The target is a DUF192 domain-containing protein from the DPANN group of archaea.

Target sequence: MKKFRKIKVGGEVIEAEVCDTAFKRARGLMFRKNPPPLFFIFKEPTRQPIHSFFCKQFKAIWLSDGKIIDEKIVKPFKISIVSKGKFTELIEIPL

Its site spans a helix and nearby loops, mixing aromatic and basic side chains. The starting minibinder has 89 residues.

Starting sequence: NLALDRPFAILVAIAALTAADEPQTGEAEPDTMKEIADAIPALLKILRKRNPRLYRKAKRFVKKVKRKADHITELKDKLFNEFLAEVYQ

Modelled complex:
């Protein structure tokens, strides 16, 4: 069952699917025809990289305690994209 | 798309679970299903060469997913967590 959450980012409200399991977090946008934006919440600040295999281009927004700390346009087939610093939330918006 | 330390094995597991779950979700296009079906053997071929131990674990996981395909929607999170534990032991 998919859980959605309305999130205000940069003055806009988006509805994002909550990635609340290890599988959903690892899969992310992979192999999905028309994925919604995705929302990730972490218990502790992390530097965990993201990748873009088997998915289309997306915008990644990293947040620390609700404040944006980094933003990147992620093109397909990138192995390891890292944020400028530790984050507690991540949003992936399909482009 | 969190990147984990064992990328080829984890990608195989994600592809296998996604492929097994697609009949129940009804979301996949034929092109997406072909992409998944092609990705599994290609990733396994790479993994066999780079890490035979992980290759055997990933291959075994693919077979387990196929056996449990009728119940995969409710089992996929449990199976994925078990695979992660096995891969990182």
């Amino acid at each position: 069952m998919k859980k959605f959450r309305k999130i205000k980012v940069g003055g806009e409200v988006i509805e994002a699917e909550v990635c609340d399991t290890a599988f959903k977090r690892a899969r992310g946008l992979m192999f999905r025809k028309n994925p919604p934006p995705l929302f990730f919440i972490f218990k502790e600040p992390t530097r965990q990289p993201i990748h873009s295999f088997f998915c289309k281009q997306f915008k990644a927004i990293w947040l620390s305690d609700g404040k944006i700390i980094d933003e990147k346009i992620v093109k397909p087939f990138k192995i390891s994209i890292v944020s400028k610093g530790k984050f507690t939330e991540l949003i992936e918006i399909p482009l | 798309n969190l990147a984990l330390d064992r990328p080829f094995a984890i990608l195989v597991a994600i592809a296998a679970l996604t492929a097994a779950d697609e009949p129940q979700t009804g979301e996949a296009e034929p092109d997406t299903m072909k992409e998944i079906a092609d990705a599994i053997p290609a990733l396994l071929k790479i993994l066999r060469k780079r890490n035979p131990r992980l290759y055997r674990k990933a291959k075994r996981f693919v077979k387990k997913v196929k056996r449990k395909a009728d119940h995969i929607t409710e089992l996929k999170d449990k199976l994925f967590n078990e695979f992660l534990a096995e891969v990182y032991q």

Each mutant carries swaps in the reference, the best binder so far. All structures and outcomes are computed predictions, and experiments might disagree.

Problem: Which direction does binding move with p.Asp77His?

Solution: Sharply downward, by prediction. Binder Asp77, in helix 4, hydrogen-bonds to target Thr21, whereas the mutant has no reliable pose. A bulkier ring may not fit that polar contact.

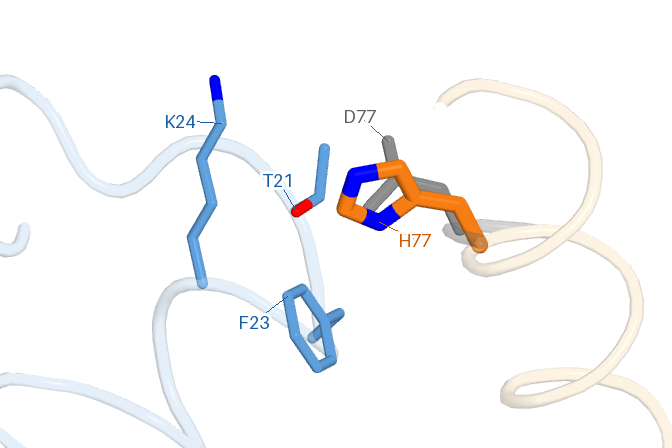
p.Asp77His near target Thr21, Phe23 and Lys24, with the old side chain gray, the new orange and target residues blue. These views use one predicted model apiece and draw its polar contacts as dashes; the text goes by what most predictions agree on, which may be fewer bonds.

Problem: How, does p.Leu2Ser change binding?

Solution: It leaves predicted binding about as is, and the reference stays. Binder Leu2 touches target Arg25, Phe40, Phe42 and Gln48. Serine holds none of these, and binder Asn1 loses hydrogen bonds too, suggesting that this tip contributes little.

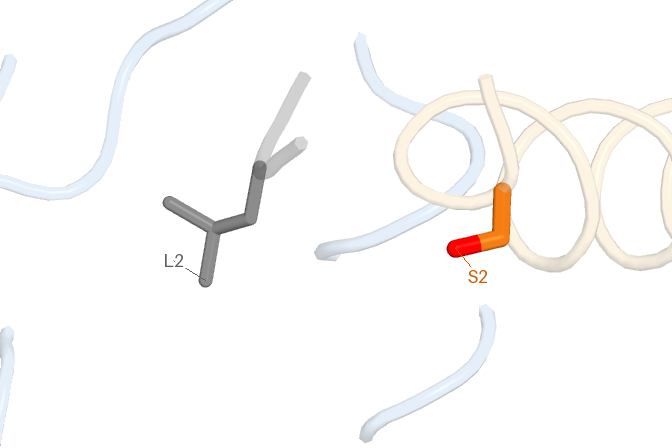
p.Leu2Ser, with no target residue close enough to draw.

Problem: What's the binding verdict on p.Leu2Phe, p.Leu4Lys, p.Lys76Tyr and p.Asp77Leu together?

Solution: Unfavorable: much weaker predicted binding. The first two swaps alter the start of helix 1, near target Gln48, and the others alter helix 4 beside target Phe23 and Thr21. Leucine cannot make aspartate's hydrogen bond, but with no trustworthy pose and four changes, blame stays unassigned.

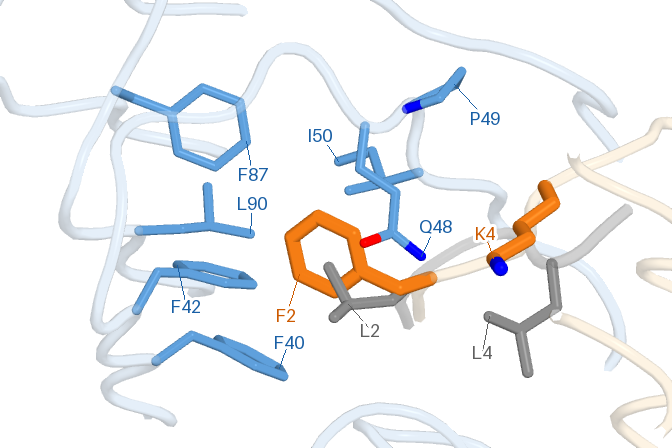
p.Leu2Phe and p.Leu4Lys near target Phe40, Phe42 and Gln48.

Problem: Which way does binding move with p.Ala3Ser, p.Ile14Trp, p.Glu29Tyr and p.Ala39Leu?

Solution: Far downward in the model, with no dependable pose. Binder Glu29 gives up its salt bridge to target Lys33, while larger side chains replace those against target Pro49 (position 3), Met30 (14) and Phe54 (39). Crowding is plausible, though no swap is isolated.

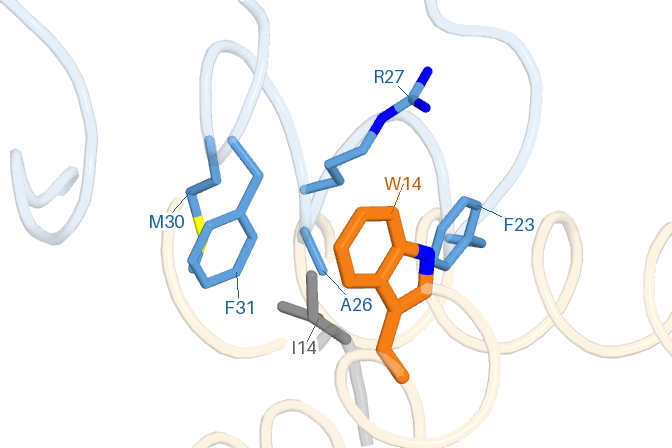
p.Ile14Trp among target Ala26, Arg27, Met30 and Phe31.

Problem: What do p.Pro7Phe, p.Ile14Thr, p.Ala15Ser and p.Leu43Gly together do to binding?

Solution: They severely erode predicted binding. In the reference, Pro7 has no lasting contact, Ile14 and Ala15 meet target Phe31, and Leu43 meets target Phe54. The mutant cannot be placed reliably. Trimming three nonpolar contacts at once may be too much, but individual effects are hidden.

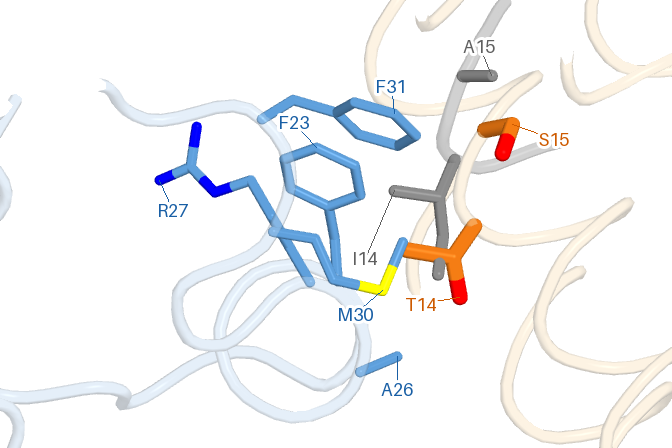
p.Ile14Thr and p.Ala15Ser near target Arg27, Met30 and Phe31.

Problem: What's the verdict on p.Thr18Ser?

Solution: Indifferent: no real predicted change, so it is not kept. Binder Thr18, in helix 1, grazes target Phe23, Arg27 and Phe31, while serine rests against Phe31. Threonine's methyl group seems dispensable.

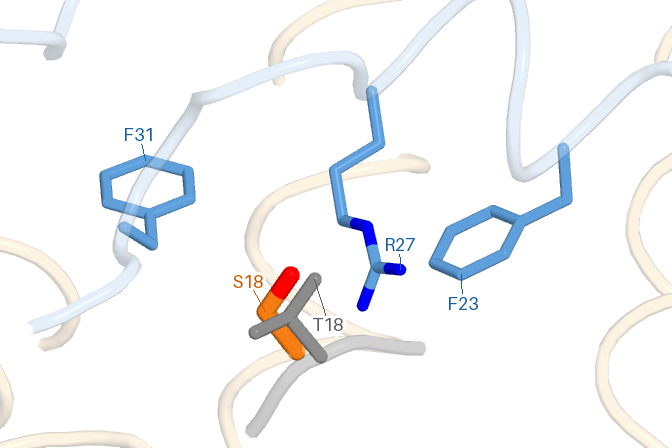
p.Thr18Ser beside target Phe23, Arg27 and Phe31.

Problem: Which direction does binding take with p.Ile36Glu?

Solution: Steeply downward, as modelled. Binder Ile36, in helix 2, lies against target Phe31, and glutamate yields no convincing pose. Burying a charge against that nonpolar ring is probably costly.

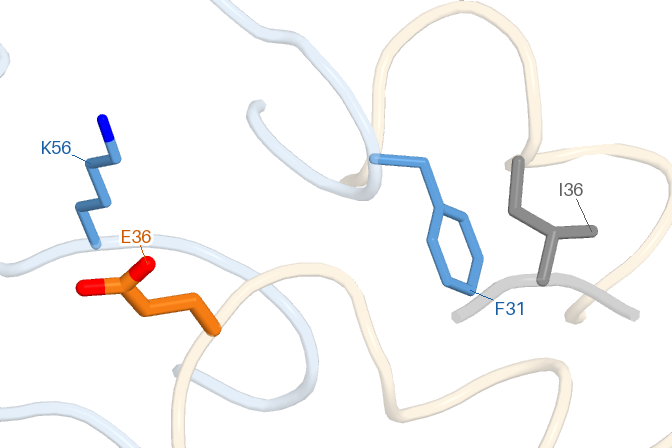
p.Ile36Glu near target Phe31 and Lys56.

Problem: How does p.Pro7Phe alone change binding?

Solution: It boosts predicted binding, and this mutant becomes the reference. Where proline made no lasting contact, phenylalanine reaches from helix 1 to target His51 and Phe53. The pose shifts: binder Leu11 also meets Phe53, while binder Asn1 loses hydrogen bonds to target Leu29 and His51. The added aromatic packing apparently outweighs that loss.

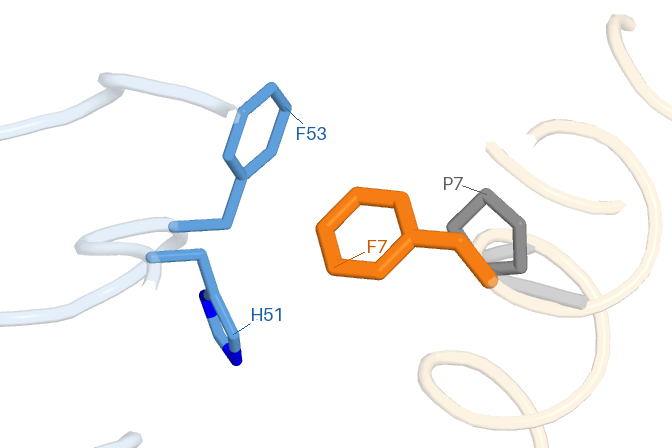
p.Pro7Phe beside target His51 and Phe53.

Problem: What's the binding verdict on p.Phe7Tyr, p.Leu11Phe, p.Ile14Ala and p.Asp77Phe?

Solution: Unfavorable: far weaker computed binding, with no credible pose. The swaps alter helix 1's fit against target His51, Phe53 and Met30 and remove the hydrogen-bond partner of target Thr21. Any of them could contribute.

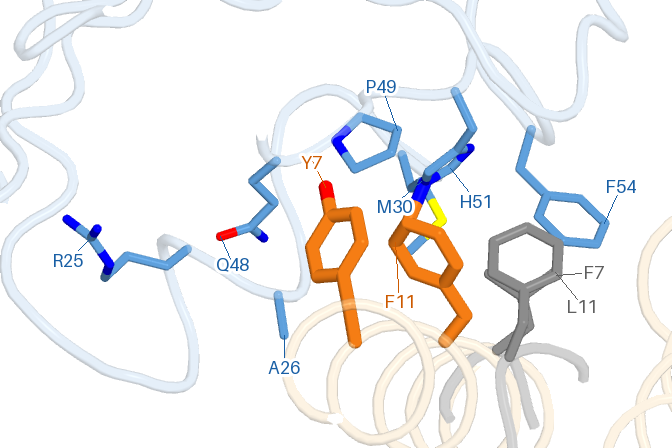
p.Leu11Phe and p.Phe7Tyr near target Met30, His51 and Phe54.

Problem: Which way does binding move with p.Ile14Thr alone?

Solution: Upward, by prediction, making this the new reference. Isoleucine touches target Ala26, Arg27 and Met30, and threonine keeps only the last two. Binder Glu29 and Glu35 also lose packing against target Lys33 and Phe54, respectively. The contacts do not explain the gain, though a smaller, uncharged polar group may suit the spot beside Arg27.

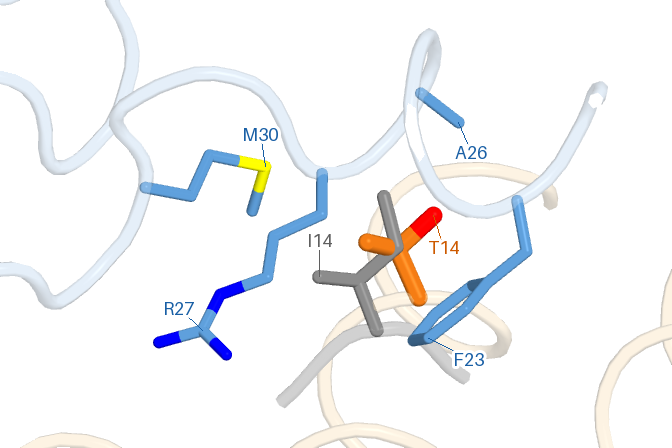
p.Ile14Thr among target Phe23, Ala26, Arg27 and Met30.

Problem: How do p.Phe8Met, p.Glu22Asp, p.Lys76Asn and p.Phe80Ser change binding?

Solution: They greatly erode modelled binding, leaving the pose uncertain. In the reference, Phe8 brushes target Phe53, Glu22 pairs with target Arg27, and Lys76 and Phe80 both meet target Phe23. Short polar replacements may leave Phe23 uncovered, but the four effects cannot be separated.

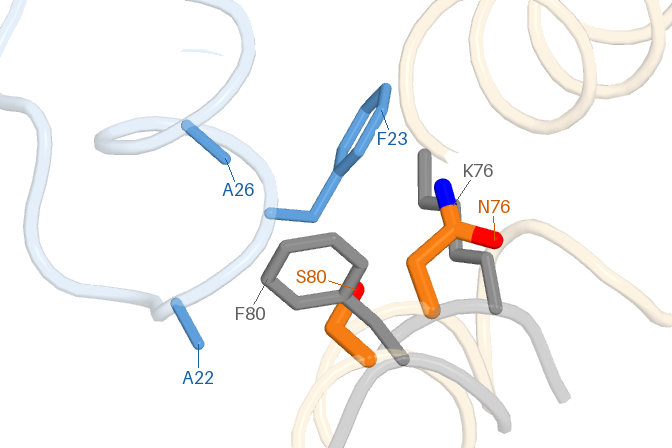
p.Phe80Ser and p.Lys76Asn near target Ala22, Phe23 and Ala26.

Problem: What's the verdict on p.Leu43Gly alone?

Solution: Unfavorable: weaker predicted binding. Binder Leu43 leans on target Phe54, a contact glycine cannot hold. Binder Leu11 moves from target Phe53 to Phe54, and binder Thr14 loses target Met30. Contacts gained elsewhere seem not to compensate, and glycine may also loosen helix 2.

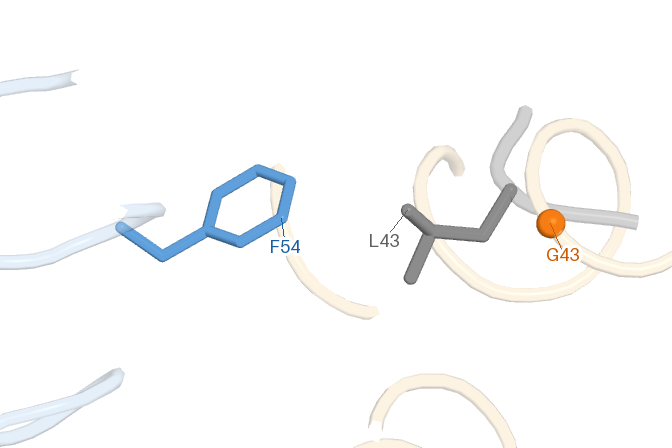
p.Leu43Gly beside target Phe54.

Problem: Which direction does binding move with p.Thr14Asp?

Solution: Far downward, in the prediction. Aspartate keeps threonine's contacts with target Arg27 and Met30 and even hydrogen-bonds to the Arg27 backbone, although binder Phe80 loses target Phe23. Stripping water from a carboxylate probably costs more than the new bonds repay.

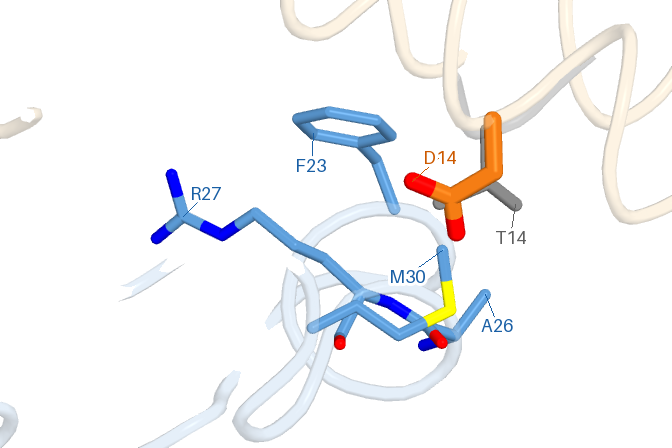
p.Thr14Asp among target Phe23, Ala26, Arg27 and Met30.

Problem: Briefly, what does p.Leu17Asn do to binding?

Solution: It erodes predicted binding. Both side chains reach target Phe23 from helix 1, but with asparagine, binder Lys76 loses that ring and binder Asp77 loses its hydrogen bond to target Thr21. An amide is likely a poorer partner for the ring, unsettling its neighbors.

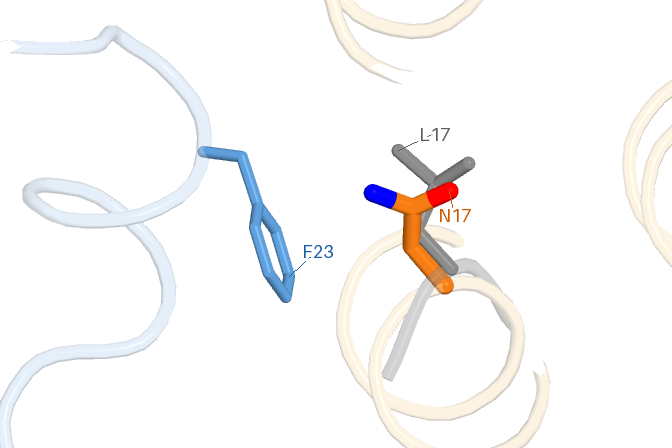
p.Leu17Asn beside target Phe23.

Problem: What's the binding verdict on p.Lys76Ala?

Solution: Unfavorable: binding is expected to be much weaker. Alanine still touches target Phe23, but binder Asp77 trades its hydrogen bond with target Thr21 for one to the target's Ala22 backbone. A new salt bridge from binder Asp21 to target Arg27 brings no rescue. Lysine's long hydrocarbon stem may cover the ring better and keep helix 4 aligned.

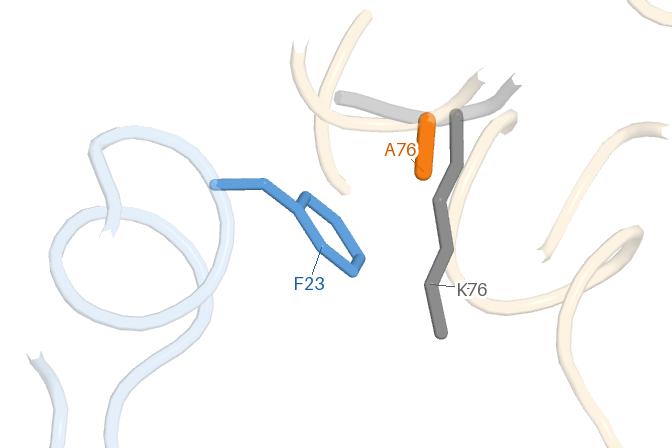
p.Lys76Ala beside target Phe23.

Problem: Where does binding move with p.Thr32Val?

Solution: Nowhere much; the prediction stays flat and the reference stands. Both similarly shaped side chains meet target Phe31 from helix 2, and binder Thr18 now touches it too. The hydroxyl at position 32 appears unnecessary.

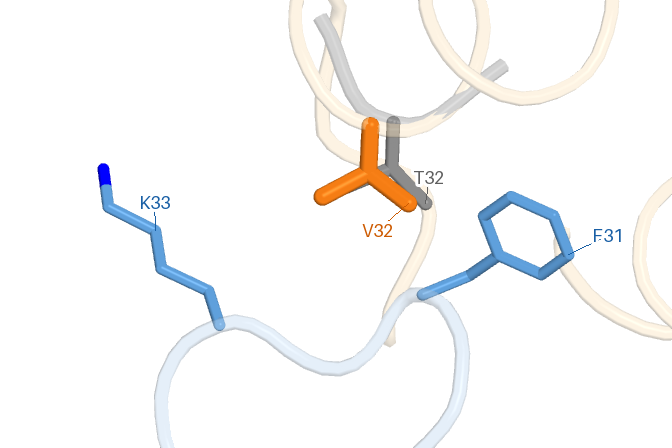
p.Thr32Val near target Phe31 and Lys33.

Problem: How do p.Glu22Leu, p.Pro23Ile, p.Lys66Glu and p.Asn81Asp change binding?

Solution: They boost predicted binding, and all four enter the reference. Binder position 22 gives up its salt bridge and merely grazes target Arg27. As before, binder positions 23 and 66 make no lasting contact, and 81 skims target Ala22. These contacts do not explain the gain. A more negative binder might suit this basic target, but no single swap earns the credit.

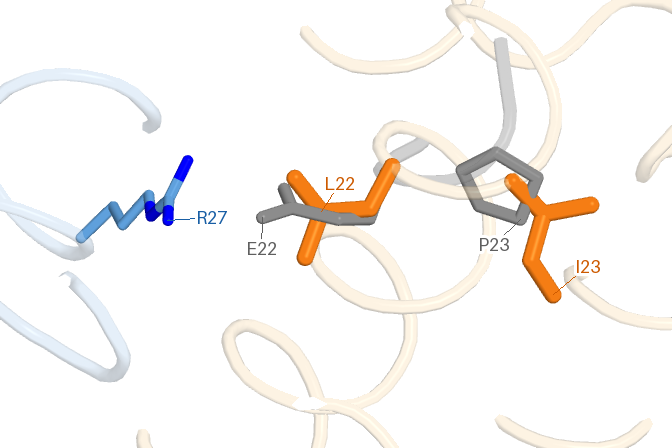
p.Glu22Leu and p.Pro23Ile near target Arg27.

Problem: What's the verdict on p.Phe80Met?

Solution: Indifferent: no real change in computed binding, so phenylalanine stays. Methionine covers the same target residues, Ala22, Phe23 and Ala26, and binder Asp77 adds a hydrogen bond to the Phe23 backbone. Nonpolar bulk seems sufficient here without a ring.

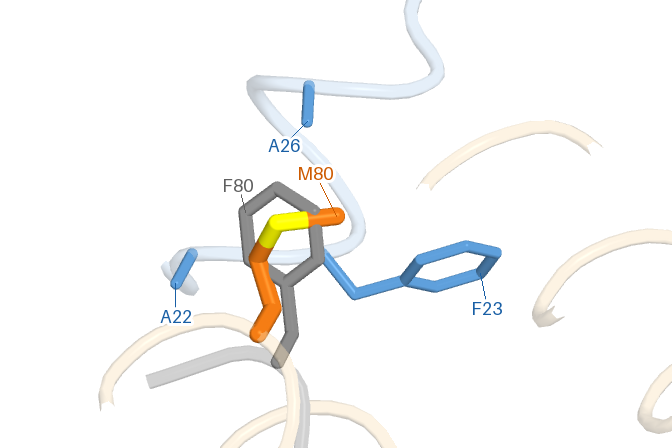
p.Phe80Met against target Ala22, Phe23 and Ala26.

The best design overall carries p.Pro7Phe, p.Ile14Thr, p.Glu22Leu, p.Pro23Ile, p.Lys66Glu and p.Asn81Asp. It is predicted to be far better than the start, with a confidently modelled interface.

Final sequence: NLALDRFFAILVATAALTAADLIQTGEAEPDTMKEIADAIPALLKILRKRNPRLYRKAKRFVKKVERKADHITELKDKLFDEFLAEVYQ

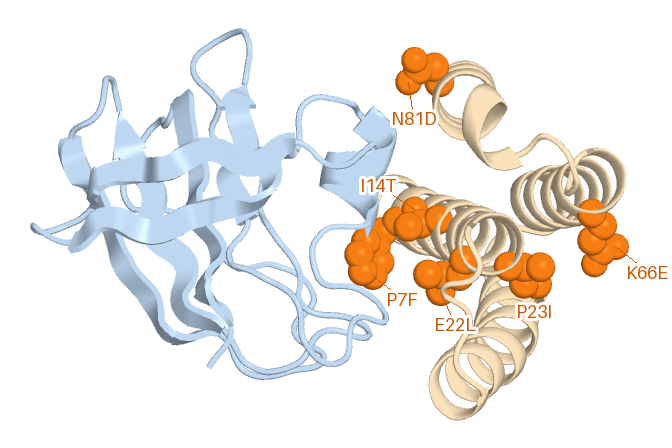
The final complex, with the target pale blue, the binder pale orange and side chains changed from the start as orange spheres.

The predictions favor a binder that covers this target's aromatic rings. On helix 1, that means an aromatic Phe7 against target His51 and Phe53, Leu11 against target Met30 and Phe53, and a small, uncharged Thr14 beside target Arg27. On helix 2, nonpolar Ile36 and Leu43 cover target Phe31 and Phe54, while binder Glu29 and Asp31 pair with target Lys33. Around target Phe23, the favored partners are nonpolar Leu17, long-chained Lys76 and phenylalanine or methionine at 80, with binder Asp77 hydrogen-bonding to target Thr21.

Binder positions 2, 18 and 32 tolerate the single swaps tried. The predictions disfavor a negative charge at 14 or 36, an amide at 17, truncation at 43 or 76, and histidine in place of aspartate at 77.